Interviewer: The site on our target, a polymerase nucleotidyl transferase domain-containing protein, mixes greasy side chains, exposed loop backbone and charges of both signs. How does an antibody Fv suit them all?

The target: MHKLKEISQRKNERKAKLQASSESILIQLKSMGALKIVLFGSLAIGEVDVNSDLDLLVIMPSSRTGKEWMDIIYEKVERKIASDIIVYSLQEFQQKLPSSSFLQNIMQGKVLYEKTA

The starting heavy chain (HC) and light chain (LC) domains: VH: QVQLQQWGAGLLKPSETLSLTCAVYGVSLSGNYYYWIRQPPGKGLEWIGEINSRGSTYYNPSLKSRVTISVDTSKNQFSLKLSSVTAADTAVYYCARTDYERGLYAGYALLIWGQGTMVTVSS VL: DIQMTQSPSSLSASVGDRVTITCRASQSIFDFLNWYQQKPGKAPKLLIYAASNLESGVPSRFSGSGSGTDFTLTISSLQPEDFATYYCQQYLTRPWTFGQGTKLEIK

Modelled complex:
Amino acid sequence: MHKLKEISQRKNERKAKLQASSESILIQLKSMGALKIVLFGSLAIGEVDVNSDLDLLVIMPSSRTGKEWMDIIYEKVERKIASDIIVYSLQEFQQKLPSSSFLQNIMQGKVLYEKTA
Amino acid sequence: QVQLQQWGAGLLKPSETLSLTCAVYGVSLSGNYYYWIRQPPGKGLEWIGEINSRGSTYYNPSLKSRVTISVDTSKNQFSLKLSSVTAADTAVYYCARTDYERGLYAGYALLIWGQGTMVTVSS
Amino acid sequence: DIQMTQSPSSLSASVGDRVTITCRASQSIFDFLNWYQQKPGKAPKLLIYAASNLESGVPSRFSGSGSGTDFTLTISSLQPEDFATYYCQQYLTRPWTFGQGTKLEIK
Repeated sequence: MHKLKEISQRKNERKAKLQASSESILIQLKSMGALKIVLFGSLAIGEVDVNSDLDLLVIMPSSRTGKEWMDIIYEKVERKIASDIIVYSLQEFQQKLPSSSFLQNIMQGKVLYEKTA
Repeated sequence: QVQLQQWGAGLLKPSETLSLTCAVYGVSLSGNYYYWIRQPPGKGLEWIGEINSRGSTYYNPSLKSRVTISVDTSKNQFSLKLSSVTAADTAVYYCARTDYERGLYAGYALLIWGQGTMVTVSS
Repeated sequence: DIQMTQSPSSLSASVGDRVTITCRASQSIFDFLNWYQQKPGKAPKLLIYAASNLESGVPSRFSGSGSGTDFTLTISSLQPEDFATYYCQQYLTRPWTFGQGTKLEIK
């Protein structure tokens, strides 16, 4: 009884931390010109445990490659919890999406932001 | 405060190589992107390409076969070479810099420009 | 490449007039658009970044609007020092491209 309540409380605390971190990262990525942000992984499907990380796909402008953007984002974006941020430029994403089961699976996640054209 | 000063030969014959240098004053090259832009007399602006402080480049496809942009971090300078010039390459050439440290979104604007170098290719 | 088309290519206006210059992108660039002013013999000067953000030190009579493919630069009350050529520029996708320019002449 006590042990089950403690485990449940720790999972809820982790979920709240992941949600708060995703909101903070979202604001920062929008200010950088992000085009689309998708939440995937355990938080997106509601299966959070005490060791769950924040998993985000970010689509950025094609003024830089996804690798260049990833280096910038990991340098500049403040992240308070373990996070996997996968970055594509718009061109790279459009070119890879039709043939990538990995990206197609990620796109089943929750769209947190999409910039209007 | 931050200034770009550029130099190089202003008169070329066809088939020669254009070579321009841009010196950066007031800040280090590191952490930023640097550009070359040209403007034929009485005409619009054409983006030539970019380089970062690590030497990574991207060139306008229209010029890619003839363009080399280089960086020399020890001198805090970057340079442009354009090979096999013709009269069509006659233009004012500008070096330019973003202010990346202002913030990534605002830092893609070409905020700081060199004074320009008129390059004439004789006919 | 994303093509940028400015309209008009030139115009004449009187001091105090409201002036509008348009820029059209060949495909959506969201709000990834800059405006520059260039006076004869000088390098371009940034006026507006990200379609609508006024650069520090630029007079408030300048404003930008639009997103997607259609953008405008507006000078609300034209001044003699606004004689110049104006360029839009997209930075969504490399190579970065400029409009052909709009020459503004004061009557």

Designer: Every structure and binding change here is computed by a prediction model, not measured. Numbering runs sequentially along each chain, and residues without HC or LC are the target's.

Interviewer: HC Tyr33 rests against Arg64. LC Arg94 hydrogen-bonds to the Ser62 and Ser63 backbone and forms a salt bridge with Glu68. Assume HC Tyr33 to Phe and LC Arg94 to Leu are introduced together. Is binding predicted to drop?

Designer: Yes, and the model cannot place this mutant reliably. Leucine cannot form that salt bridge, which may matter, but the mutations aren't separated. The start remains the running best.

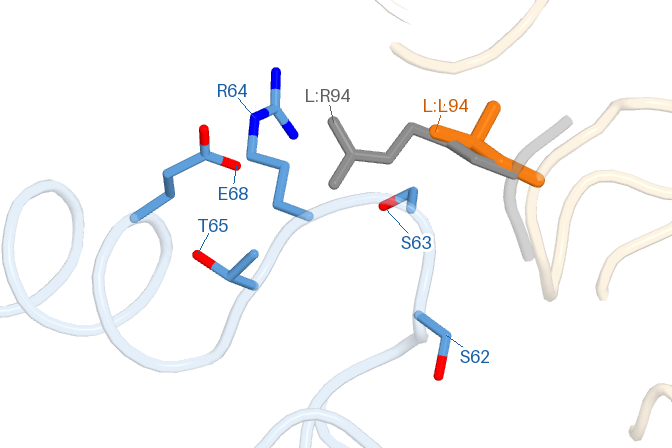
LC Arg94 to Leu near Ser62, Ser63 and Glu68, with the old side chain gray, the new one orange and target residues blue. These views use one predicted model apiece and draw its polar contacts as dashes; the text follows the consensus of the predictions, so the two can differ.

Interviewer: HC Tyr100 lies against Ile72. Suppose we swap HC Tyr100 to His. Is that an upgrade?

Designer: More of a predicted wash, so it isn't kept. Histidine leaves Ile72 and only grazes Arg64, suggesting the Ile72 contact is dispensable.

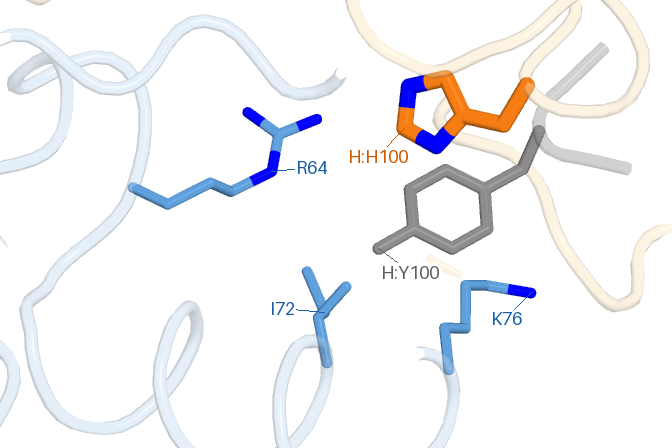
HC Tyr100 to His, with Arg64, Ile72 and Lys76.

Interviewer: From that same tyrosine, classify HC Tyr100 to Phe: enhancing, neutral or detrimental?

Designer: Detrimental to predicted affinity. Phenylalanine also just grazes Arg64, so contacts don't explain the difference. Perhaps the position prefers a ring with a polar group.

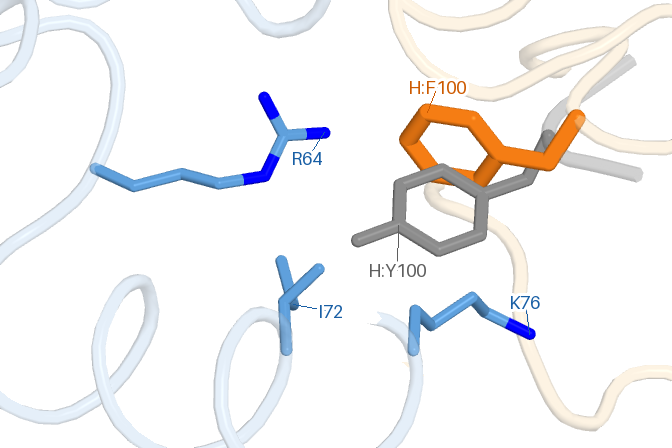
HC Tyr100 to Phe, with Arg64, Ile72 and Lys76.

Interviewer: LC Phe30 touches Leu35, Lys115, Thr116 and Ala117. LC Leu92 meets Pro61 and makes backbone hydrogen bonds with Ser62 and Ser63. With LC Phe30 to Tyr and LC Leu92 to Met, should binding fall?

Designer: No, it's predicted to rise, making this the running best. Both positions keep their contacts, and methionine also reaches Leu90. Elsewhere, HC Tyr35 gains a hydrogen bond to Arg64, and HC Tyr105 meets Ser31. The longer hydrophobic chain plausibly helps, though neither mutation can claim the credit alone.

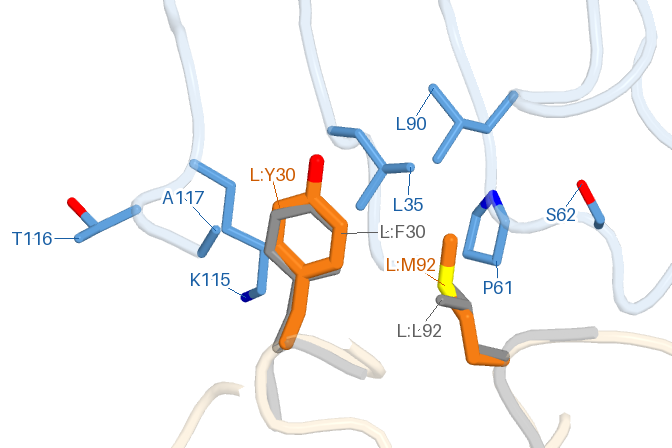
LC Phe30 to Tyr and LC Leu92 to Met, with Leu35, Pro61, Leu90 and Lys115.

Interviewer: LC Trp96 now only brushes Ser63. Would LC Trp96 to Phe be an upgrade?

Designer: Yes, a predicted upgrade, and the new running best. The smaller ring settles against Ser63, perhaps fitting the loop more easily. HC Tyr108 gains contact with Ser63 and a hydrogen bond to Arg64, while the HC Tyr35 bond and some HC loop packing disappear.

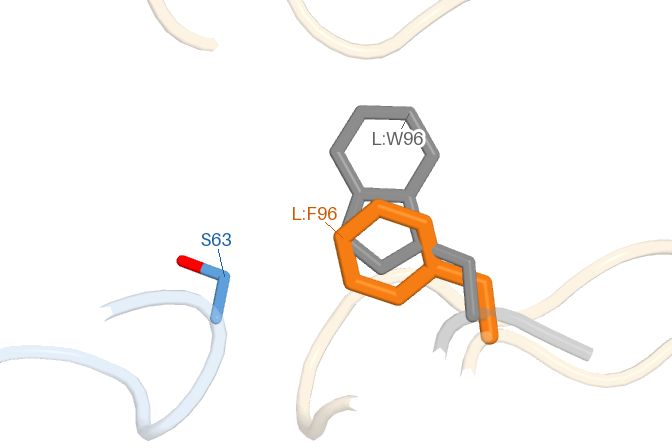
LC Trp96 to Phe beside Ser63.

Interviewer: LC Tyr91 also skims Ser63. How would you classify LC Tyr91 to Phe?

Designer: As detrimental in the prediction. The ring still skims Ser63, but HC Tyr108 shifts its hydrogen bond from Arg64 to Ser63, and HC Glu50 pairs with Arg64. The hydroxyl may matter indirectly, by organizing neighboring side chains.

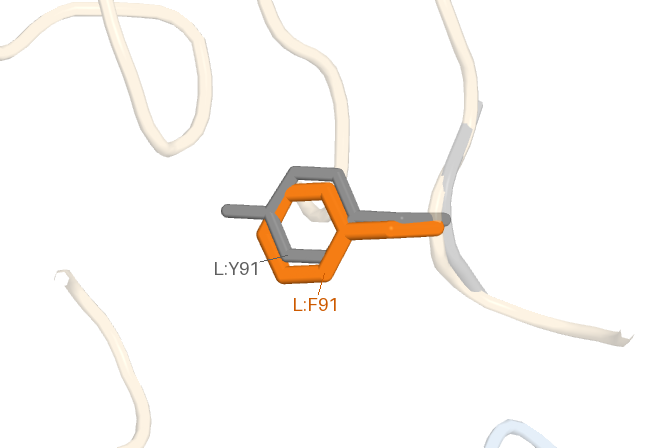
LC Tyr91 to Phe, with no target residue near enough to draw.

Interviewer: LC Thr93 sits against Ser62. Assume LC Thr93 to Tyr. Is binding expected to drop?

Designer: No, it's expected to rise, and this becomes the running best. Tyrosine keeps Ser62 and extends to Gln91, probably covering helix surface that threonine is too short to reach.

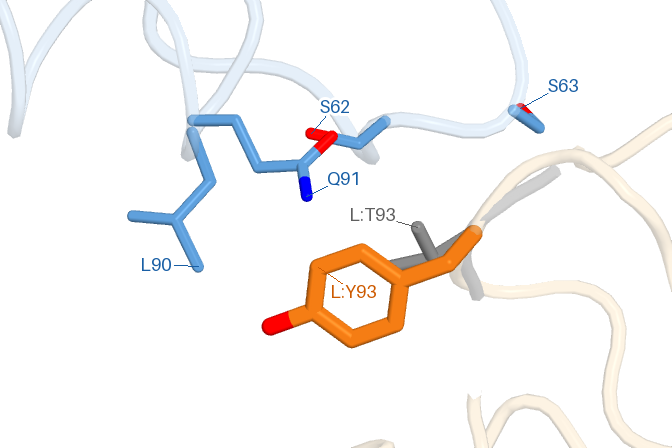
LC Thr93 to Tyr, with Ser62 and Gln91.

Interviewer: LC Met92 now nestles among Leu35, Pro61 and Leu90, with its backbone bonds intact. Suppose we make LC Met92 to Ser. An upgrade?

Designer: No, a large predicted downgrade. All that packing vanishes, and both this residue and LC Arg94 lose their backbone bonds to Ser62, though the Ser63 bond survives. The hydrophobic side chain seems to hold the loops together.

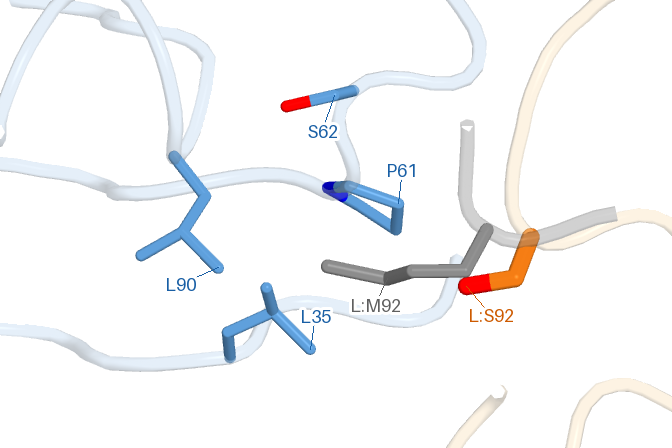
LC Met92 to Ser, with Leu35, Pro61, Ser62 and Leu90.

Interviewer: HC Ala106 has no lasting target contact. Is HC Ala106 to Ser enhancing, neutral or detrimental?

Designer: Neutral, by prediction, so alanine stays. Serine's hydroxyl finds no steady partner on the target either.

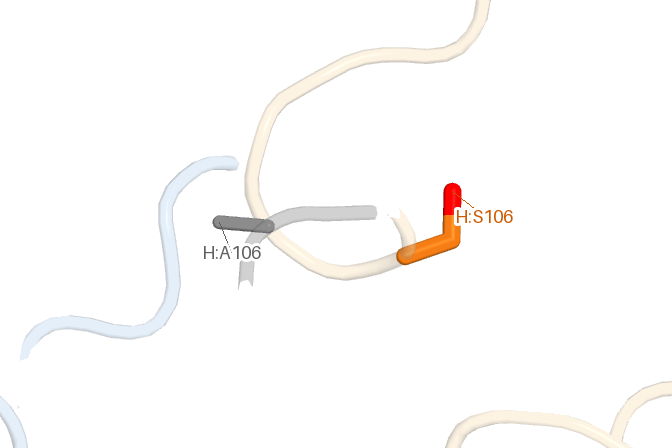
HC Ala106 to Ser, with the old binder overlaid on the new pose and no target residue close enough to draw.

Interviewer: HC Tyr108 leans on Arg64 and Trp69. Given HC Tyr108 to Arg, does predicted binding drop?

Designer: Yes, it drops. The arginine holds no stable contact with the target. It likely loses the ring's flat packing surface, and its charge may be unwelcome near Arg64.

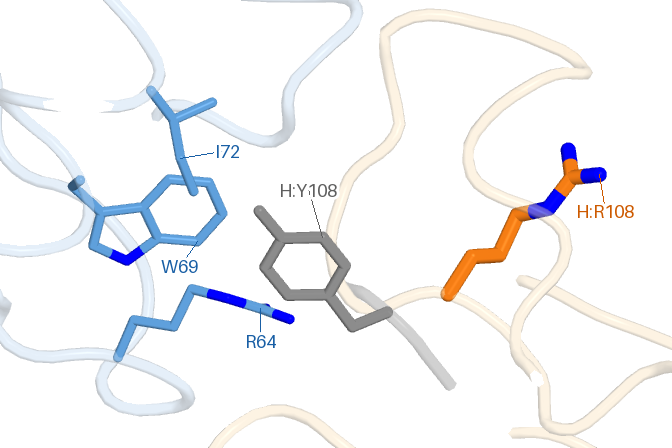
HC Tyr108 to Arg, with Arg64, Trp69 and Ile72.

Interviewer: LC Ser28 is just within reach of Ala117. Would swapping LC Ser28 to Met improve things?

Designer: The model calls it a wash, and serine stays. Methionine does lie against Ala117, but covering the tip of the target chain apparently adds little.

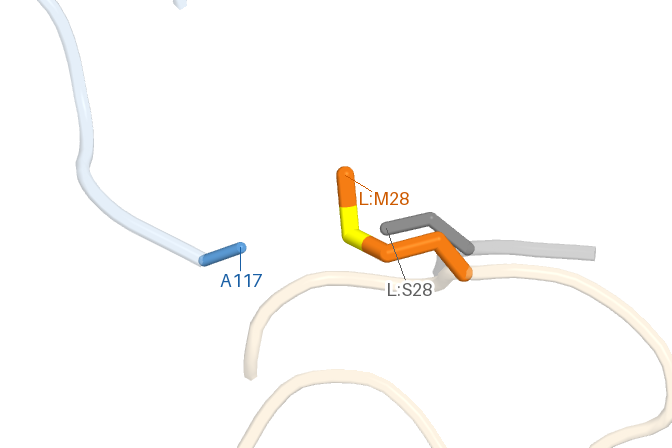
LC Ser28 to Met beside Ala117.

Interviewer: In the running best, HC Tyr35 again hydrogen-bonds to Arg64. Classify HC Tyr35 to Gln.

Designer: Neutral for modelled affinity, so it isn't adopted. Glutamine makes no persistent contact, suggesting that this bond, which comes and goes between mutants, contributes little.

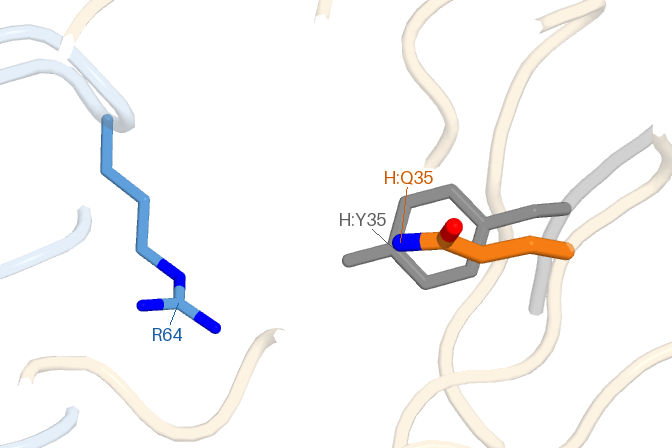
HC Tyr35 to Gln near Arg64.

Interviewer: LC Arg94 still grips the Ser62–Ser63 backbone and Glu68, though close to the positive Arg64. LC Phe96 touches Ser63. Assume LC Arg94 to Gly and LC Phe96 to Ala. Should binding drop?

Designer: Yes, it's predicted to drop. Glycine retains only the backbone bond to Ser62, and alanine loses touch with the target. Relieving the charge repulsion apparently doesn't repay these losses, though I can't divide the blame.

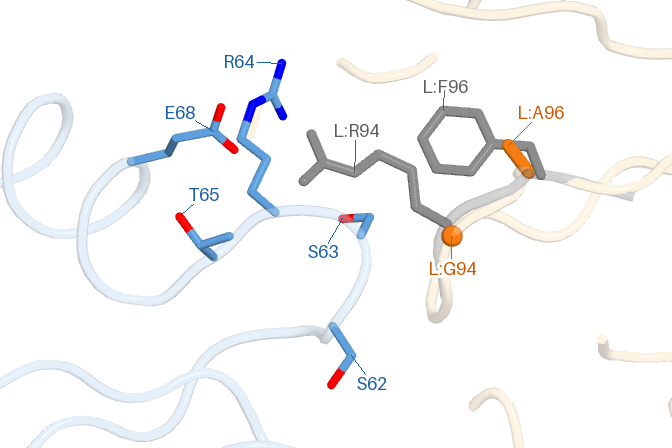
LC Arg94 to Gly and LC Phe96 to Ala, with Ser62, Ser63, Arg64 and Glu68.

Interviewer: Back to LC Met92, amid Leu35, Pro61 and Leu90. Suppose LC Met92 to Gln. Is that an upgrade?

Designer: No, a predicted downgrade, though milder than serine. Glutamine keeps Pro61 and the backbone bonds, and adds a hydrogen bond to the Ser62 backbone, but loses both leucines. Similar length seems insufficient when the tip is polar.

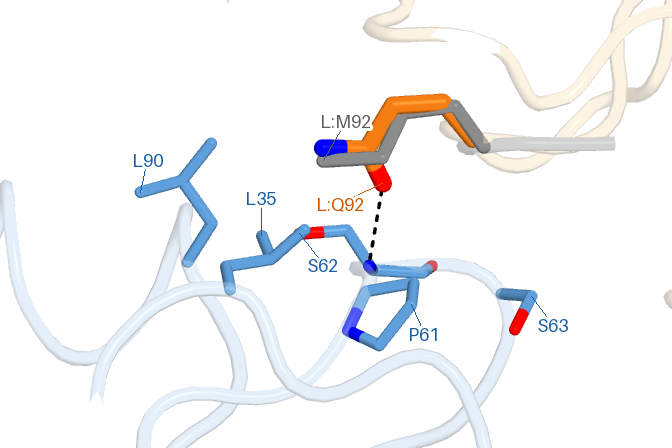
LC Met92 to Gln, with Leu35, Pro61, Ser62 and Leu90.

Interviewer: HC Tyr33 still lies against Arg64, and LC Arg94 holds the serine loop and Glu68. Classify HC Tyr33 to Arg together with LC Arg94 to Tyr.

Designer: Strongly detrimental in the prediction, with no trustworthy binding pose. Placing a positive charge beside Arg64 and removing Glu68's partner could each contribute.

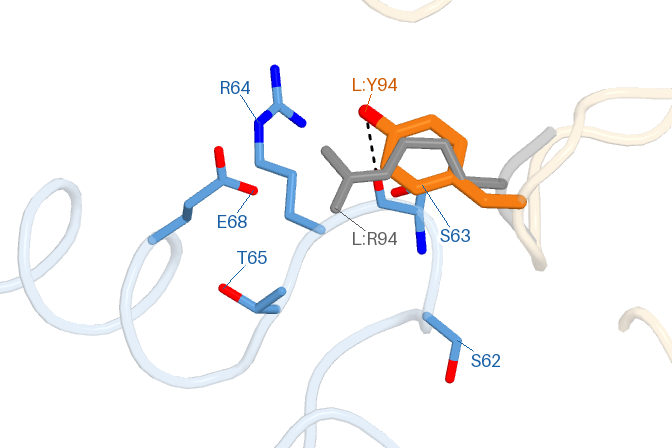
LC Arg94 to Tyr, with Ser62, Ser63, Arg64 and Glu68.

Interviewer: HC Tyr105 now hydrogen-bonds to Lys115. Assume HC Tyr105 to Leu. Is binding predicted to fall?

Designer: No, it's predicted to stay level, so tyrosine remains. Leucine rests against Ser31 instead, perhaps an even trade for the hydrogen bond.

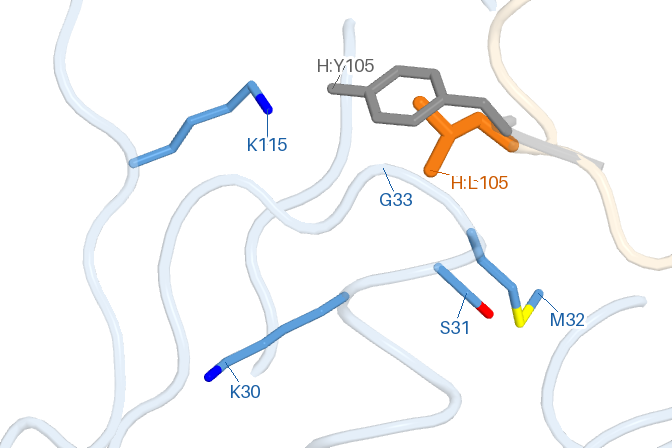
HC Tyr105 to Leu, with Ser31 and Lys115.

Interviewer: Which design comes out best overall?

Designer: The one carrying LC Phe30 to Tyr, LC Leu92 to Met, LC Thr93 to Tyr and LC Trp96 to Phe. It is predicted to bind far better than the start, with a confidently modelled interface.

Its sequences: VH: QVQLQQWGAGLLKPSETLSLTCAVYGVSLSGNYYYWIRQPPGKGLEWIGEINSRGSTYYNPSLKSRVTISVDTSKNQFSLKLSSVTAADTAVYYCARTDYERGLYAGYALLIWGQGTMVTVSS VL: DIQMTQSPSSLSASVGDRVTITCRASQSIYDFLNWYQQKPGKAPKLLIYAASNLESGVPSRFSGSGSGTDFTLTISSLQPEDFATYYCQQYMYRPFTFGQGTKLEIK

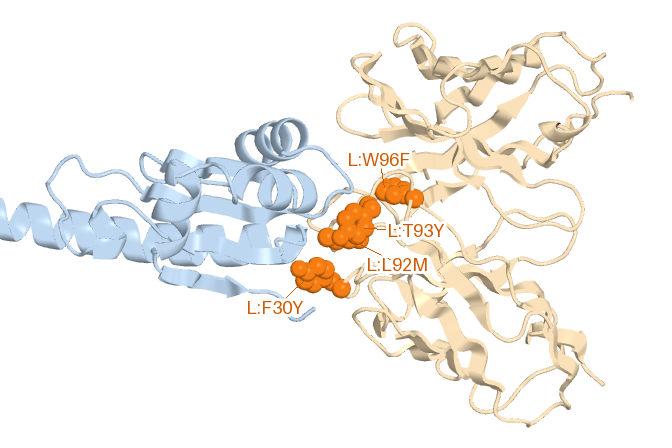
The whole final complex, target pale blue and binder pale orange, with side chains that differ from the start as orange spheres.

Interviewer: So what does this target want?

Designer: The predictions favor an interface centered on the third LC loop, bonded backbone to backbone with Ser62 and Ser63. They favor a long hydrophobic side chain at LC 92 for Leu35, Pro61 and Leu90, tyrosine at LC 93 to reach Gln91, and phenylalanine over tryptophan at LC 96.

Around that, they favor HC Tyr108 against Arg64 and Trp69, and keeping the hydroxyl of LC Tyr91. LC Arg94, paired with Glu68, and HC Tyr33 look worth preserving, though neither is changed alone. LC Tyr30, LC Asp31 and LC Phe32 surround Lys115 with rings and a salt bridge, but their individual worth is untested.

The predictions argue against polar residues at LC 92, arginine at HC 108 and phenylalanine at HC 100. The mutations at LC 28, HC 35, HC 105 and HC 106 make little predicted difference, so an added contact or hydrogen bond is not automatically a gain.